Interviewer: What surface of the target does the binder cover?

Designer: The target is a bacterial DUF503 domain-containing protein, and the helical minibinder lies across a largely hydrophobic face of its beta sheet. Every structure and binding effect described here is computed, not measured.

Interviewer: The target sequence is: MFYVGVCRVELGIDDNFSLKGKRSIVKRVIDRTRHRFNVAIGEVEDNDVLDRAVLGFAVVGNDRSFVNSCVDKIVNFIDEIGEAPIEDHQIQILSL

The starting binder is: DSEESEKIEETAFQIFRFFARFPSRSRAFREILEQLLKALSQIDGVSPRRLRRFAAALNRAWRLLKKAGFSDDEIDSEDILRELARNRRRR

Round one tries F18W, R21E, L40I and F54Y in the binder. What happens?

Designer: Predicted affinity decreases sharply, and no reliable complex emerges. Originally, F18 rests on the target's V6, C7, R8 and Q90 to Q92, R21 sits near its R8, L40 meets V60, and F54 meets L96. Any of these substitutions could be responsible.

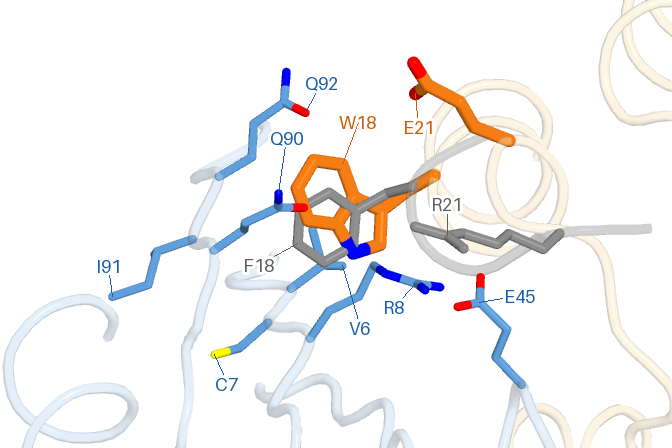
F18W and R21E near target R8 and Q90 to Q92, with old side chains gray, new ones orange and target residues blue. Only one of the repeated predictions is pictured each time, with dashes for its possible hydrogen bonds; a bond that most other predictions lack is treated as absent in the text.

Interviewer: What about A28H and E31R in the second helix?

Designer: Predicted binding is about the same, so neither stays. H28 reaches the target's E43, but R31 puts a positive charge beside its R34, and the binder's S24 loses a hydrogen bond. These effects may cancel.

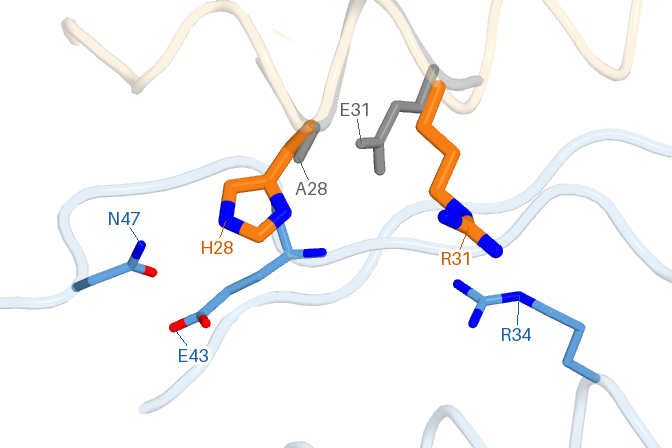
A28H and E31R with target R34, E43 and N47.

Interviewer: And I32F with F54Y?

Designer: The pair scores below the starting design, with no dependable placement. Both alter hydrophobic contacts, I32 with the target's A40 and I41, and F54 with its L96. This round cannot separate them.

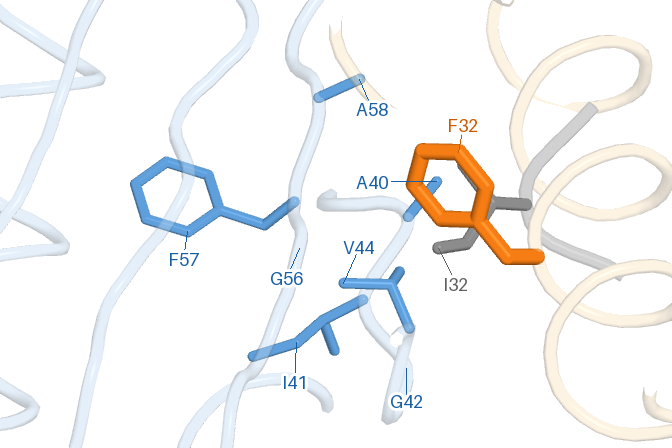
I32F with target A40, I41, V44 and F57.

Interviewer: How do T11I, A39Y, I43L and F54M fare?

Designer: Computed binding goes down steeply, leaving the pose uncertain. T11 hydrogen-bonds to the backbone of target S95, which an isoleucine side chain cannot do. The other substitutions reshape contacts around the target's F2, V60 and L96, so blame stays open.

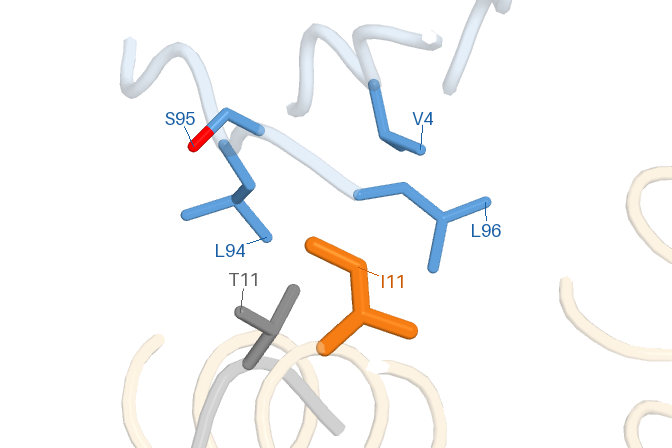
T11I with target V4, L94, S95 and L96.

Interviewer: What comes of F22R with I32F?

Designer: Predicted affinity increases, and this becomes the working design. F32 keeps the target's A40 and I41 and adds V44, G56, F57 and A58, plausibly because its ring covers more of the sheet. Loop residue 22, previously without a steady partner, now meets target E45, though near the like-charged R52. The binder's Q35 also gains hydrogen bonds to target R34 and the I41 backbone. Since I32F appears in round three too, either F54Y hurts there or F22R helps here, or both.

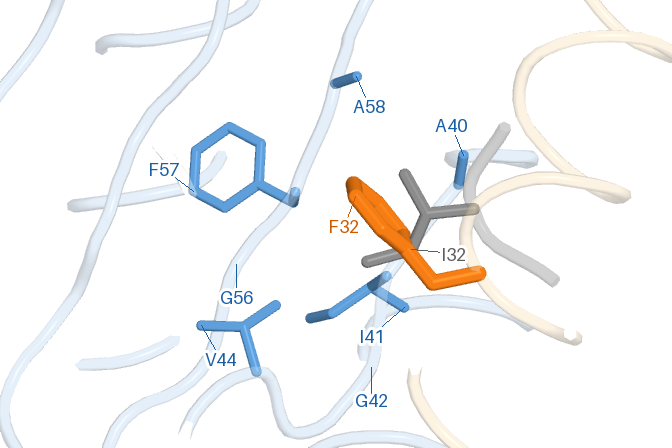
I32F with target A40, I41, V44 and G56 to A58.

Interviewer: Next come T11V, F19E, R21V and F32R.

Designer: Predicted binding is much weaker, with no trustworthy pose. F19 covers the target's V6, V44 and G56, next to F32, and burying charges there is probably costly. The substitutions also remove T11's hydroxyl and R21's hydrogen bond to target Q90.

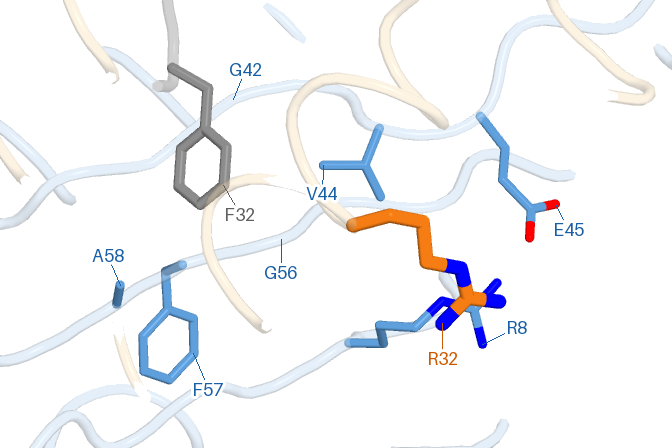
F32R laid onto the earlier design's pose, with target V44 and G56 to A58.

Interviewer: And R21E with F32E?

Designer: They are expected to reduce affinity greatly, and the binder finds no clear placement. Glutamate at 21 might seem to suit the target's R8, but any benefit could be swamped by putting a carboxylate on the hydrophobic patch beneath F32.

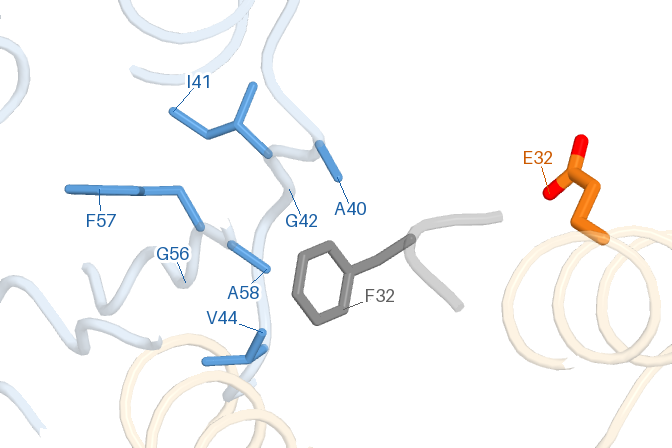
F32E laid onto the earlier design's pose, with target A40, I41, V44 and F57.

Interviewer: What do D44H and D73N do?

Designer: Computed binding holds level, and neither is kept. Both lie in binder loops. Position 44 only grazes the target's F2 and N62 with either side chain, and 73 has no lasting contact.

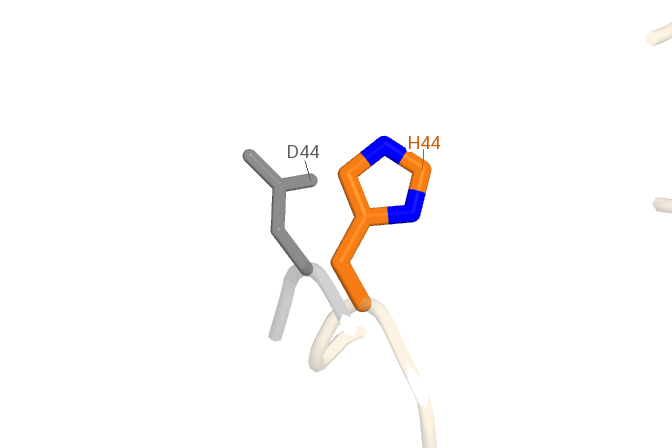
D44H, with no target residue close enough to draw.

Interviewer: How about F18W with R22Y?

Designer: This scores far below the working design. W18 keeps most of the phenylalanine's partners but loses target C7, while Y22 still meets E45. The binder's I15 also loses target L94, and R21 stops resting against R8. The bulkier ring may displace its neighbours, though losing the arginine at 22 could matter too.

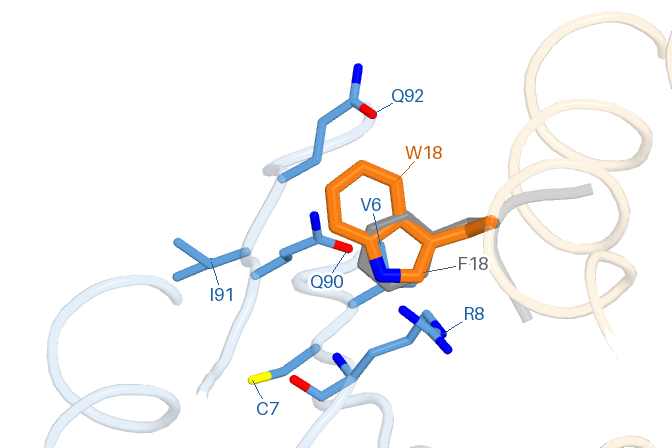
F18W with target V6 to R8 and Q90 to Q92.

Interviewer: And F18Y with L40Q?

Designer: Predicted affinity decreases heavily, without a credible complex. Tyrosine adds a hydroxyl to a closely surrounded ring, and glutamine replaces a leucine lying against the target's V60 and L96. Either polar group may be hard to bury.

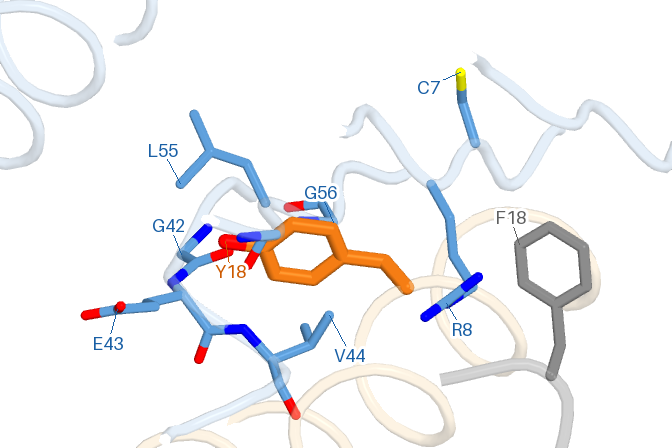
F18Y laid onto the earlier design's pose, with target C7, R8, V44 and G56.

Interviewer: What follows from R50E and D73L?

Designer: Predicted binding is essentially unchanged, so the working design stands. R50, in the third helix, gives up its hydrogen bond to the backbone of target L96, suggesting that bond is dispensable. Position 73 still has no steady partner.

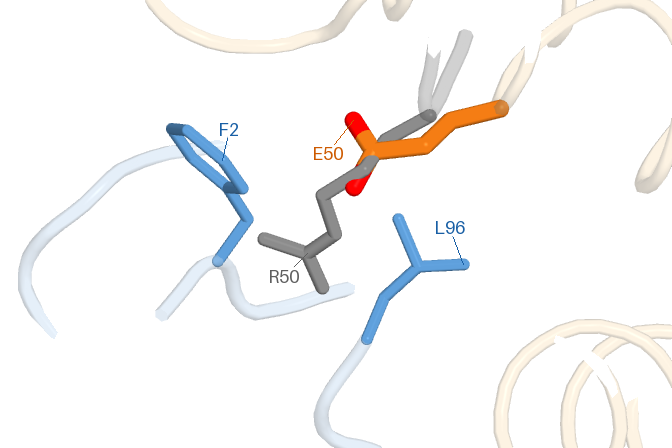
R50E with target F2 and L96.

Interviewer: What about Q14K, R27K, A39L and I43T?

Designer: Together they score above the working design, and all are carried forward. A39 hardly reaches the target's V60, whereas L39 settles against N38, V39, V59 and V60. Filling that space is the likeliest explanation, though it isn't isolated. T43 keeps target V60 but loses F2, K14 still meets L94, and K27 makes no regular contact.

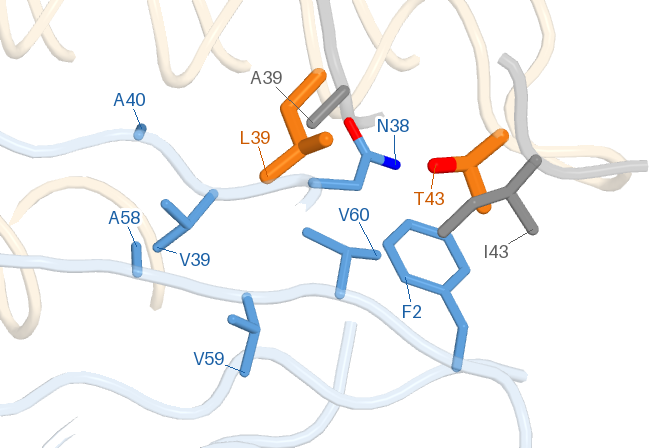
A39L and I43T with target F2, N38, V39, V59 and V60.

Interviewer: Then K14R, F19K, R22A and A28I?

Designer: Computed binding goes down a long way, and the pose becomes unreliable. F19K puts a positive charge where a ring covers the target's V6 and V44, beside its positive R8. That is my main suspect, although R22A also removes the side chain reaching target E45.

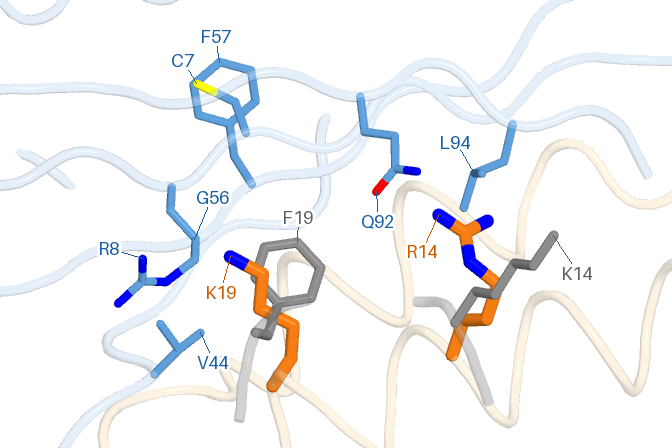
F19K and K14R laid onto the earlier design's pose, with target R8, V44 and L94.

Interviewer: How do F18M, F19M, R21L and L39I turn out?

Designer: Predicted binding is far weaker. Yet M18 keeps the same partners, M19 loses only target R8, L21 shifts to V44, and I39 trades V59 for A40. The binder's I15 does lose target V4 and V6. Flexible methionines may fill the site less well than rings, but the contacts don't fully explain the drop.

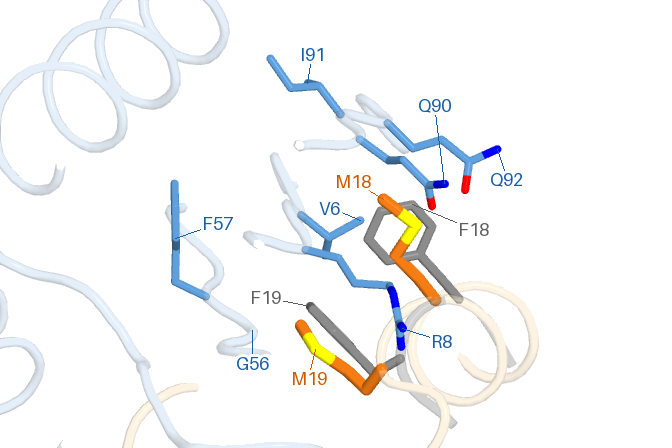
F18M and F19M with target V6, R8, G56 and Q92.

Interviewer: And F29V, F32Q, V46N and R50Y?

Designer: The set is expected to reduce affinity substantially, and no convincing complex forms. F29 and F32 both cover the target's V44, and V46 covers its F2. Smaller or polar replacements probably weaken that hydrophobic packing, while changing R50 is tolerated in round eleven.

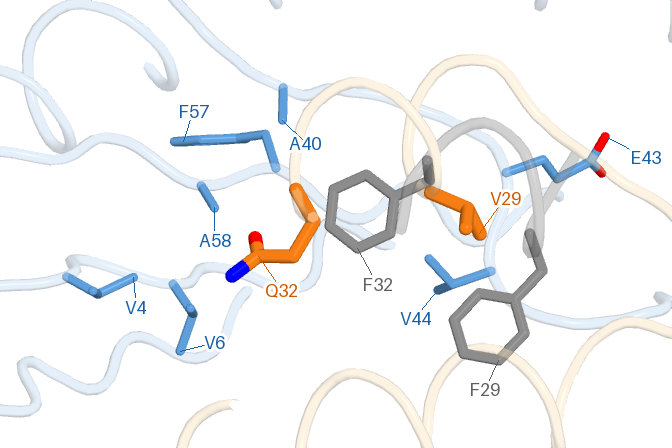
F32Q and F29V laid onto the earlier design's pose, with target A40, V44 and F57.

Interviewer: What happens with I15E and F18W?

Designer: They score well below the working design, a large drop with no settled pose. I15 sits among the target's V4, V6 and L94, an unpromising place for a charge. Every variant carrying F18W fares badly, though it never appears alone.

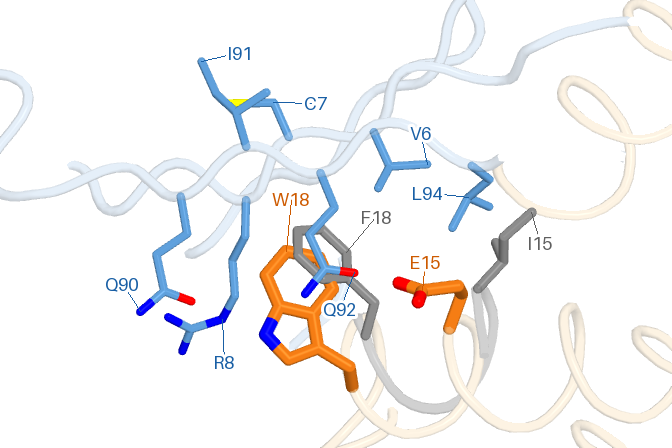
F18W and I15E with target V6, R8, Q92 and L94.

Interviewer: Which design comes out best overall?

Designer: The one from round twelve, carrying Q14K, F22R, R27K, I32F, A39L and I43T. It scores far above the start, with a confidently predicted interface.

Its sequence is: DSEESEKIEETAFKIFRFFARRPSRSKAFREFLEQLLKLLSQTDGVSPRRLRRFAAALNRAWRLLKKAGFSDDEIDSEDILRELARNRRRR

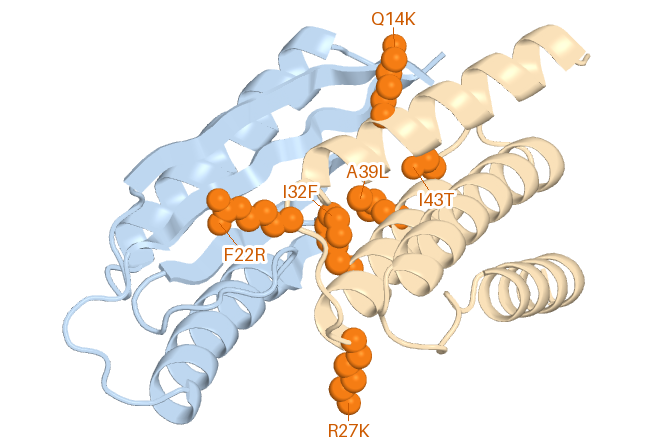
The final complex, with the target pale blue, the binder pale orange and side chains that differ from the start as orange spheres.

Interviewer: So what does this target want from a binder?

Designer: The predictions favor broad hydrophobic coverage of the sheet. In the binder's first helix, that means isoleucine at 15 and phenylalanines at 18 and 19, around target V6. In the second, it means phenylalanines at 29 and 32 over target V44, and leucines at 39 and 40 against V60. The binder's V46 and F54 cover the target's F2 and L96.

At the rim, they favor polar partners: the binder's T11 and Q35 hydrogen-bond to target backbone, and its R22 lies against E45. Binder positions 44, 50 and 73 appear tolerant. Avoid charged or polar groups at 15, 19, 32 and 40, and be wary of replacing F18, even with another aromatic. These preferences are inferred from substitutions made in groups.